# A Nanobody on a Mixed Polar and Greasy Surface: Lecture Notes on Reading Mutations

The target is cobalt-precorrin 5A hydrolase / precorrin-3B C17-methyltransferase from Bartonella; the chain used here may be one domain of it. The binder is a nanobody, a single antibody domain that contacts its target mainly through three loops, CDR1 to CDR3.

Target sequence: MKAKTDMVISSSMPVFVGIGISSSATTGDMEKALEFLEKWNIAVFSTLEGKESNSLILLALQRLAVPLVTFSSEELETMTCFLKNPSDIVFQHKGCHGVAEAAALAASGKGGILLVEKTKIGGLTIAVAG

Starting nanobody sequence: QVQLQESGGGLVQAGDSLRLSCAASGRTSSIKVMGWFRQAPGKEREFVAASGKRGEYADSVKGRFTISRNNAKNTVYLQMNSLKPEDTAVYYCVADAEIVIPNGRGKVSYLYWGQGTQVTVSS

Computed backbone of the complex, before any changes:
């Protein structure tokens, strides 16, 4: 309840955030990422399984007050194989660029597209799908 | 779903030790991670510690605070040694607990909060 009463109303379209975290990521990196994400109506925050105790993940969940979705490496690998079909010559898809894009697309489900491609913020990588 | 109740806060002097406890109830089998945040007056909530394979700590408390968990009692503890006035805050227990989403992709969880317990460290 509290998080929703403080949120700036921007877009009604829900988006799905994916994040990759390296060992060099800092609290400052996450603060910058959260500032960027403030303009979106975020449905879930997603990443690779095993990151649930990571301090930056917990900070993000505290600030966003949204569910966390984690995916196994196997699940994310299915996302990185997008458009590897040679017969799909009308347009080209290079696959997902790492955990952030794969997690965002996996969370958005069928028909989801990247609205924000892989974006590095220090030791973090974020992506937004919708 | 999950309710969290902190205890063990109080007023202590710099250099003292204090142990916080947090008991979980409700759907406790769904809890994946327990941890602690704190909020000093006029400041944003900040991460303190989280239980996991190796415990994770904010830099400001490393070496002084130790998180531990008793799974049988669904309780997490925060042992706070060598307390400083900067540690003065309301300490919140948190739990990341799995929620069931039929036909959902991935594992979905949500972060639950306790009511908080005051720790005051006088110089």

Residues are numbered sequentially along each chain as shown, not by an antibody numbering scheme. Every structure and every outcome below is computed; none of it has been measured in a laboratory.

The site has three regions. The first is a polar loop containing target residues Glu52, Ser53, Asn54 and Ser55. In the starting model, the binder's Lys32 in CDR1 forms a salt bridge with Glu52, Val33 packs beside it, and Glu56 in CDR2 hydrogen-bonds to the backbone of Ser55. The second is a helix presenting target residues Leu58, Leu59, Leu61 and Gln62. It meets the binder's framework residues Phe37, Arg45, Phe47 and Trp113, along with Leu111 of CDR3. The third is a strand with target residues Leu68, Val69 and Thr70, preceded by Pro67. CDR3 runs along it: the backbones of Lys107 and Ser109 hydrogen-bond to the backbones of Thr70 and Leu68, while Val108 packs against Val69 and Tyr110 against Pro67.

Each mutant is compared with the parent, meaning the best design so far. The starting nanobody is the first parent.

## 1. Asp96Phe and Val108Tyr

This mutant carries two CDR3 mutations, Asp96Phe and Val108Tyr, and is predicted to bind much more weakly than the parent. Asp96 has only slight contact with target residues Glu52, Leu61 and Leu68; Phe96 packs against all of them. Tyr108 still packs on Val69, as Val108 does. Elsewhere, the binder's Val33 loses its packing on Glu52, and Glu56 loses its packing on Asn54. The larger side chains may disturb these neighbors, but the pair does not show which mutation matters more. The parent is kept.

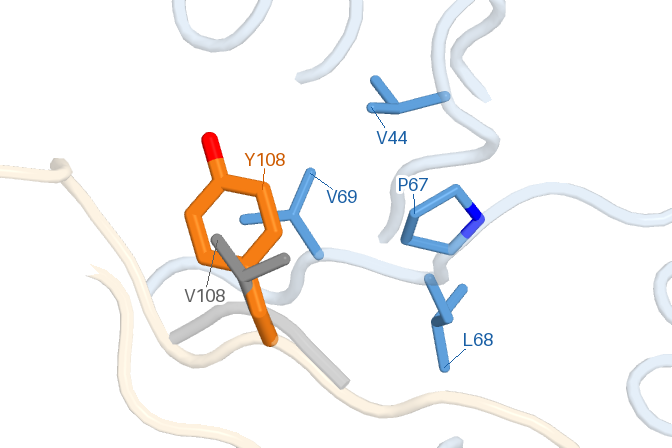
Close-up of Val108Tyr near target residues Val44, Pro67, Leu68 and Val69, with the old side chain in gray, the new one in orange and the target in blue. The close-ups each come from a single predicted structure, whose polar contacts are dashed; only those that persist from model to model count as bonds in the text.

## 2. Ala50Tyr and Lys107Asp

Ala50Tyr in CDR2 and Lys107Asp in CDR3 are together predicted to be strongly deleterious. In the parent, the small Ala50 lightly touches target residues Ser53 and Leu58, and Lys107 pairs backbone to backbone with Thr70. The mutant's model gives no reliable placement, so its new contacts cannot be read. Tyrosine is far bulkier than alanine, and aspartate reverses the charge of lysine; either change could plausibly contribute. The parent stays in place.

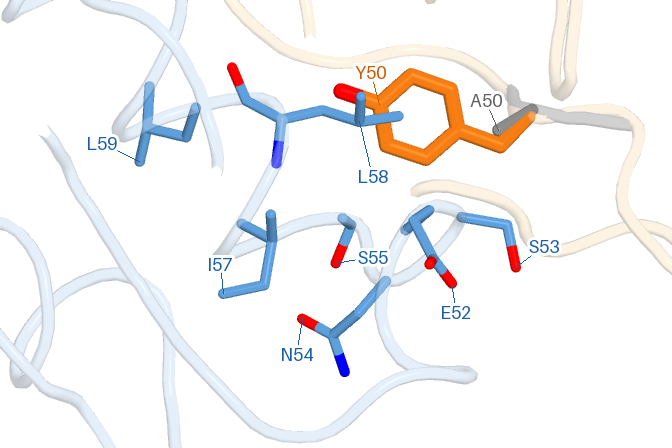
Close-up of Ala50Tyr, with the mutant laid onto the parent's pose, near target residues Glu52, Ser53, Asn54, Ser55, Ile57, Leu58 and Leu59.

## 3. Lys107Arg

The single mutation Lys107Arg, in CDR3, is predicted to improve binding. Lys107 offers the target only its backbone hydrogen bond with Thr70. Arg107 keeps that bond, and its side chain adds salt bridges with target residues Glu49 and Glu75 and a hydrogen bond to the backbone of Thr70. The neighboring Arg105 also gains packing on Phe71 and Gly109 of the target. Both lysine and arginine are positively charged, so charge alone does not separate them; the likely advantage is that arginine's larger, multi-pronged polar group reaches more partners. This mutant becomes the new parent.

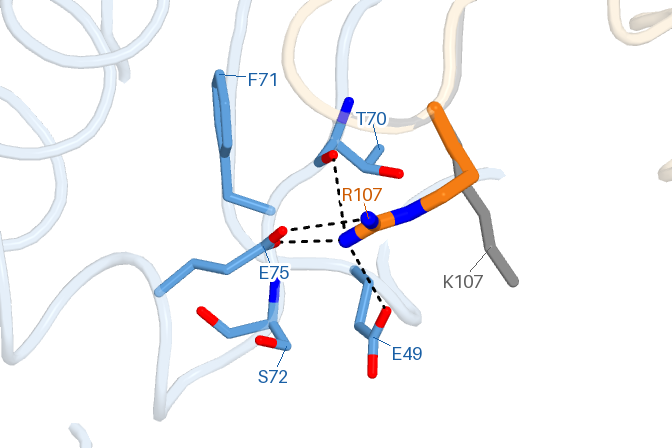
Close-up of Lys107Arg near target residues Glu49, Thr70, Phe71, Ser72 and Glu75.

## 4. Val33Ala and Leu111Ile

With Val33Ala in CDR1 and Leu111Ile in CDR3, predicted binding is greatly reduced. In the parent, Val33 packs on target residues Glu52 and Ser53, while Leu111 packs on Leu61 and Gln62. The mutant has no dependable modelled pose from which to read replacements. Alanine is smaller than valine, so lost packing is a reasonable inference there. Isoleucine is as greasy as leucine but branches differently, and its share of the effect remains unknown. The Arg107 parent is retained.

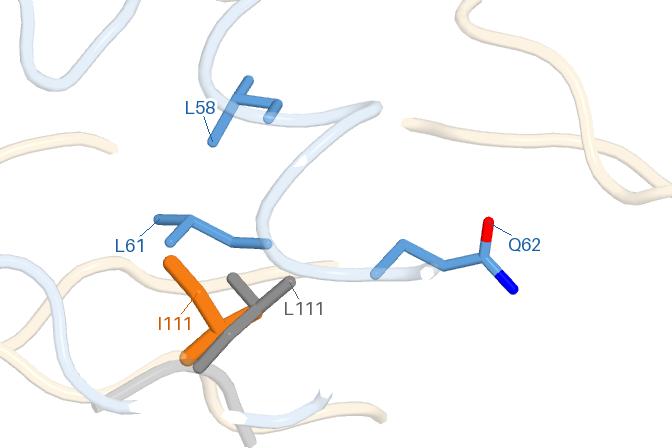
Close-up of Leu111Ile near target residues Leu58, Leu61 and Gln62.

## 5. Gly106Leu and Leu111Phe

Gly106Leu and Leu111Phe, both in CDR3, form a mutant that is expected to have far lower affinity than the parent. Gly106 sits close to target residues Val69, Thr70 and Phe71 with only light contact, and Leu111 packs on Leu61 and Gln62. Once again, the mutant's placement is too uncertain to interpret. Both mutations add bulk in a closely packed region, which may be hard to accommodate, though the two effects cannot be separated. The parent does not change.

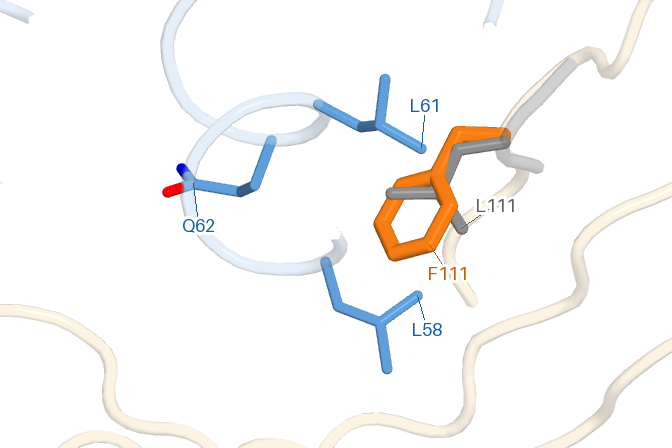
Close-up of Leu111Phe near target residues Leu58, Leu61 and Gln62.

## 6. Ser109Thr

Ser109Thr, alone in CDR3, is predicted to impair binding severely. It looks conservative: both side chains are small and carry a hydroxyl group, and threonine merely adds a methyl group. The backbone hydrogen bond with the target's Leu68 is present before and after. The listed contacts therefore do not explain the drop. The lesson is that a preserved hydrogen bond does not guarantee a preserved prediction. The parent is carried forward unaltered.

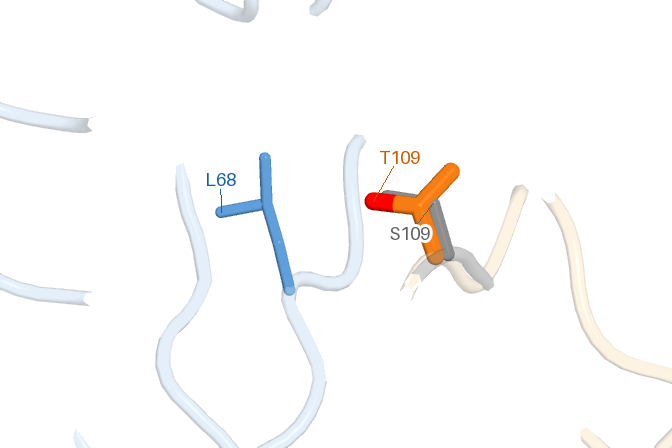
Close-up of Ser109Thr near target residue Leu68.

## 7. Arg107Thr and Tyr110Gln

For the mutant with Arg107Thr and Tyr110Gln, predicted binding is essentially unchanged. Thr107 keeps the backbone hydrogen bond with Thr70 of the target but loses the side chain's salt bridges with Glu49 and Glu75. Tyr110 packs on target residues Val66 and Pro67, whereas Gln110 only grazes Pro67. Arg105 also loses its packing on Phe71. So many lost contacts would suggest a penalty, and the contacts do not show what offsets them. With no clear gain, the parent remains.

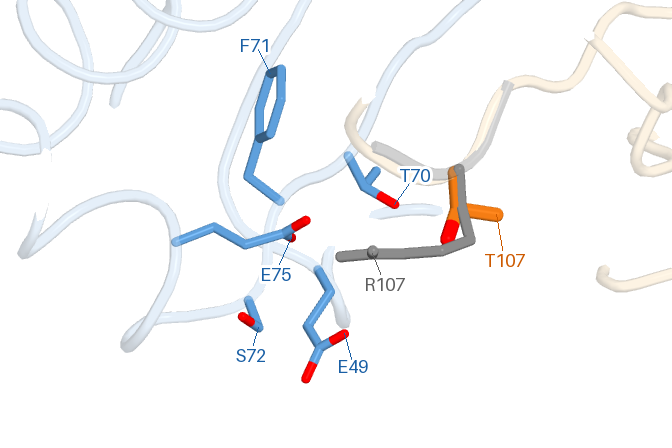
Close-up of Arg107Thr near target residues Glu49, Thr70, Phe71, Ser72 and Glu75.

## 8. Arg107Gly and Val108Leu

Arg107Gly combined with Val108Leu is predicted to bind much more weakly. The parent's Arg107 makes salt bridges with target residues Glu49 and Glu75 and hydrogen bonds with Thr70, while Val108 packs on Val69. No trustworthy pose is available for the mutant. Glycine has no side chain with which to replace arginine's charged contacts, a likely part of the loss. Leucine is also larger than valine, and its separate effect is not tested. The parent holds its place.

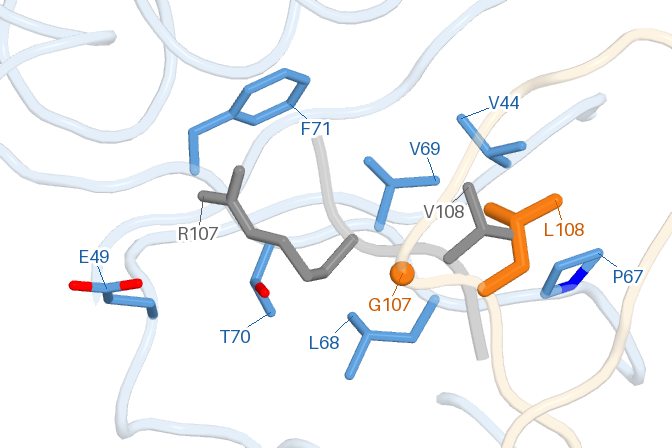
Close-up of Arg107Gly and Val108Leu near target residues Val44, Glu49, Pro67, Leu68, Val69, Thr70 and Phe71.

## 9. Arg54Gly and Gly104Met

Arg54Gly in CDR2 and Gly104Met in CDR3 make a mutant that is predicted to bind more tightly than the parent. Position 54 has no steady target contact with either residue. Position 104 changes from no steady contact to packing on the target's Val69. Ile99 and Ile101 of the binder also gain packing on Pro67, and Tyr110 gains packing on Ala65, while Arg105 loses its contacts with Phe71 and Gly109. Methionine's greasy side chain suits a valine neighbor, a plausible source of benefit, but the mutations are not tested separately. The mutant, with Gly54 and Met104, is the new parent.

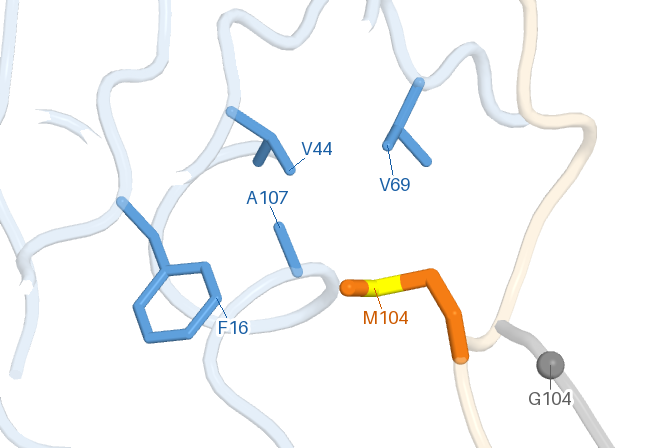
Close-up of Gly104Met near target residues Phe16, Val44, Val69 and Ala107.

## 10. Arg105Asn and Leu111Met

Arg105Asn and Leu111Met, both in CDR3, are together predicted to be about neutral. Arg105 lightly touches target residues Val69, Phe71, Met79 and Ala106. Asn105 instead packs on Phe71, and its side chain hydrogen-bonds to the backbone of Ala106. Met111 keeps Leu111's packing on Leu61 and Gln62 and adds Leu58. Methionine is greasy like leucine, which fits the retained packing. The extra contacts bring no clear predicted gain, so the parent is not replaced.

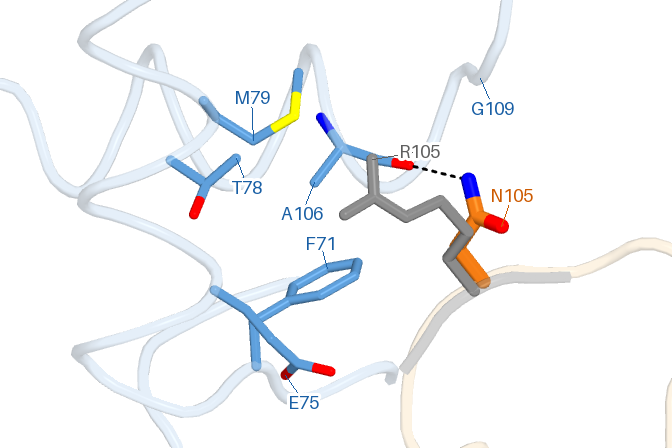
Close-up of Arg105Asn near target residues Phe71, Glu75, Thr78, Met79, Ala106 and Gly109.

## 11. Ile99Lys and Arg107Asn

The mutations Ile99Lys and Arg107Asn, taken together, are expected to reduce affinity. Ile99 packs on the target's Pro67, but Lys99 makes no steady contact. Asn107 preserves the backbone hydrogen bond with Thr70 and loses the salt bridges with Glu49 and Glu75. The binder's Ile101, Met104 and Tyr110 also lose their packing on Pro67, Val69 and Ala65, respectively. Replacing a greasy side chain with a charged one, and a charged one with a neutral one, is consistent with the decline, but neither gets sole blame. The parent stands.

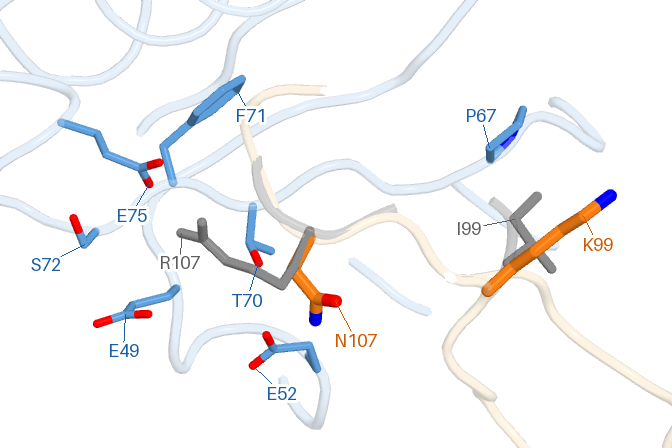
Close-up of Arg107Asn and Ile99Lys near target residues Glu49, Glu52, Pro67, Thr70, Phe71, Ser72 and Glu75.

## 12. Gly52Ile and Tyr110Phe

Gly52Ile in CDR2 and Tyr110Phe in CDR3 give a mutant whose predicted binding is sharply reduced. Gly52 has no steady target contact in the parent, while Tyr110 packs on target residues Ala65, Val66 and Pro67. The mutant's pose is not reliable enough to reveal new contacts. Phenylalanine keeps the aromatic ring and loses only the hydroxyl group; isoleucine puts a bulky side chain where there was none. The larger change at position 52 is a suspect, not a demonstrated cause. The parent is kept once more.

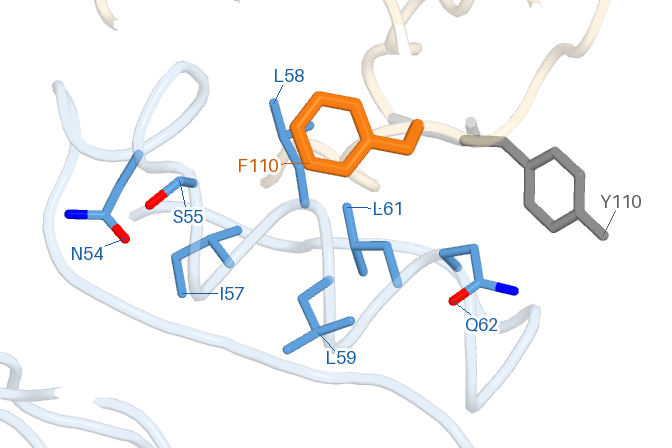
Close-up of Tyr110Phe, with the mutant laid onto the parent's pose, near target residues Asn54, Ser55, Ile57, Leu58, Leu59, Leu61 and Gln62.

## 13. Glu56Asp and Gly106His

The mutant with Glu56Asp and Gly106His is predicted to bind more weakly. Glu56 packs on target residues Asn54 and Ser55 and hydrogen-bonds to Ser55, including its backbone. Asp56 retains only a light touch on Ser55; its side chain is shorter, so reduced reach is a reasonable inference. His106 gains packing on Val69 and Phe71, yet the whole pose shifts. Phe47 moves from Ser55 toward Thr27 and Leu59, and Val33 trades Glu52 for Leu58. The two effects remain entangled, and the parent continues.

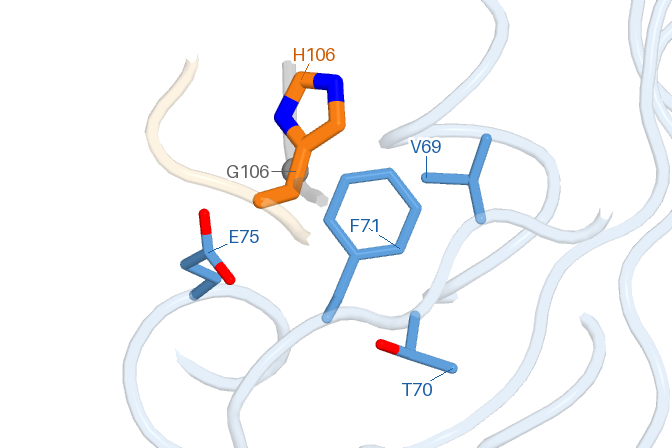
Close-up of Gly106His near target residues Val69, Thr70, Phe71 and Glu75.

## 14. Lys32Leu

Lys32Leu, a lone CDR1 mutation, leaves predicted binding roughly unchanged. In the current parent's model, Lys32 has no steady target contact, unlike in the starting model, and Leu32 has none either. That fits a small effect. Arg107 does rearrange: it gains a salt bridge with the target's Glu52 while losing the one with Glu75 and its side chain's hydrogen bond to the backbone of Thr70. Lysine therefore stays at position 32 in the parent.

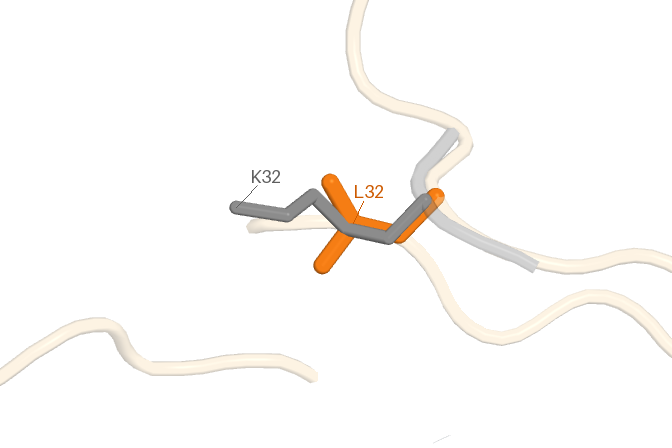
Close-up of Lys32Leu, with no target residue close enough to be drawn.

## 15. Glu56Asn and Arg107Leu

Glu56Asn and Arg107Leu are together predicted to be highly deleterious. The parent's Glu56 hydrogen-bonds to Ser55 of the target, and its Arg107 forms salt bridges with Glu49 and Glu75. The mutant's pose cannot be trusted, so the fate of each contact is unknown. Both mutations remove a charge, and leucine cannot form arginine's salt bridges, which probably contributes. How the loss divides between the positions is unresolved. The parent is unchanged.

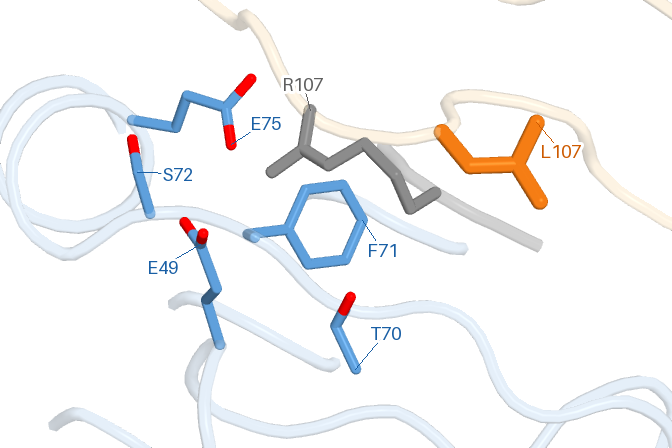
Close-up of Arg107Leu near target residues Glu49, Thr70, Phe71, Ser72 and Glu75.

## 16. Ile101Val

Ile101Val, tested alone in CDR3, is predicted to be nearly neutral. Ile101 packs on the target's Pro67; the smaller Val101 has no steady contact there. Ile99 also loses its packing on Pro67, and Tyr110 loses its packing on Ala65. Because these losses carry little predicted cost, the contacts appear to be peripheral. Isoleucine remains in the parent.

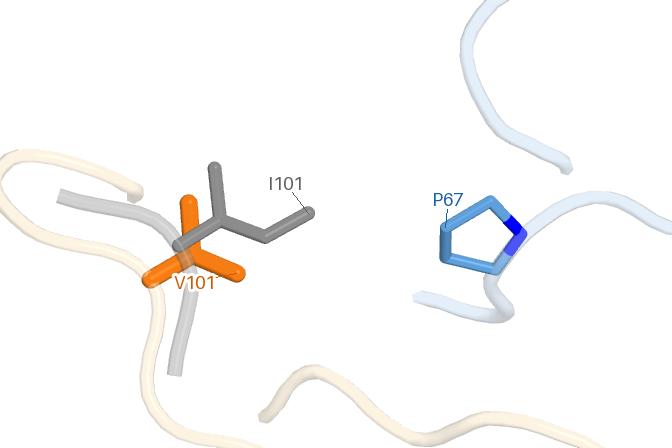
Close-up of Ile101Val near target residue Pro67.

## 17. Gly55Thr and Asp96Leu

Gly55Thr in CDR2 and Asp96Leu in CDR3 are together expected to enhance affinity. Position 55 has no steady target contact before or after. Asp96 lightly touches target residues Glu52, Leu61 and Leu68, while Leu96 packs on Glu52. Removing a negative charge near the negative Glu52 may help, although the pair does not isolate that effect. Contacts of Ile99 and Ile101 with Pro67, and of Tyr110 with Ala65, disappear without preventing the predicted gain. This mutant replaces the parent.

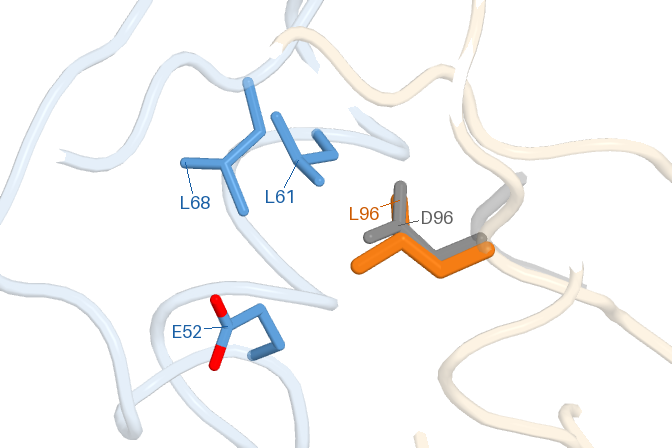
Close-up of Asp96Leu near target residues Glu52, Leu61 and Leu68.

## The Final Design

The last mutant is the best design overall, and it is predicted to bind much more tightly than the starting nanobody. It carries Arg54Gly, Gly55Thr, Asp96Leu, Gly104Met and Lys107Arg.

Final nanobody sequence: QVQLQESGGGLVQAGDSLRLSCAASGRTSSIKVMGWFRQAPGKEREFVAASGKGTEYADSVKGRFTISRNNAKNTVYLQMNSLKPEDTAVYYCVALAEIVIPNMRGRVSYLYWGQGTQVTVSS

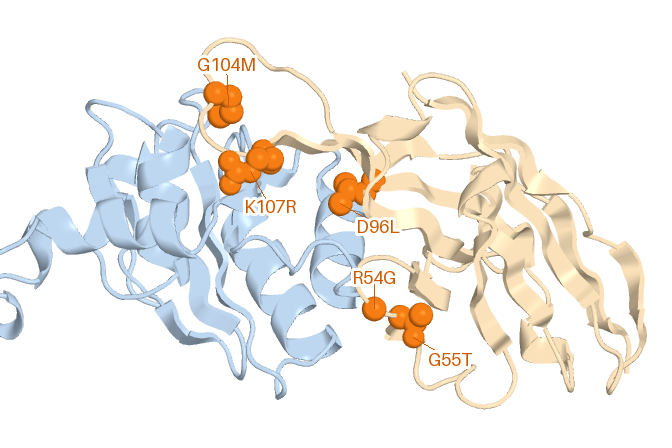
The whole final complex, with the target in pale blue, the binder in pale orange and the side chains that differ from the start as orange spheres.

## What This Target Wants from a Binder

The clearest preference is for arginine at binder position 107, where it can reach target residues Glu49 and Glu75 while its backbone pairs with Thr70. Its advantage over lysine is tested alone. Aspartate, glycine, asparagine and leucine all appear in weaker predicted mutants, but always with a partner mutation. Threonine, paired with Tyr110Gln, is about neutral, so the salt bridges look helpful rather than indispensable.

Next to it, the predictions favor keeping serine at 109, since even threonine alone is costly. Valine at 108 packs on Val69, and both larger replacements occur in much weaker mutants, again with partners. A greasy, flexible side chain suits position 111 against Leu61 and Gln62: leucine is retained, methionine is tolerated in a pair, and isoleucine and phenylalanine appear only in poor pairs. Glycine at 106 is also the cautious choice.

Facing the polar loop, glutamate at 56 suits Ser55; aspartate and asparagine both occur in weaker pairs. Leucine at 96 is favored beside Glu52, with the caveat that it arrived with Gly55Thr, and phenylalanine there belongs to a poor pair. Valine at 33 is best left alone, while position 32 tolerates leucine in place of lysine.

At the edge, methionine at 104 is promising but untested apart from Arg54Gly, and position 101 accepts valine. Overall, the predictions favor positive charge near Glu49 and Glu75, modest greasy side chains along the strand and helix, and caution about adding bulk where CDR3 runs close to the target.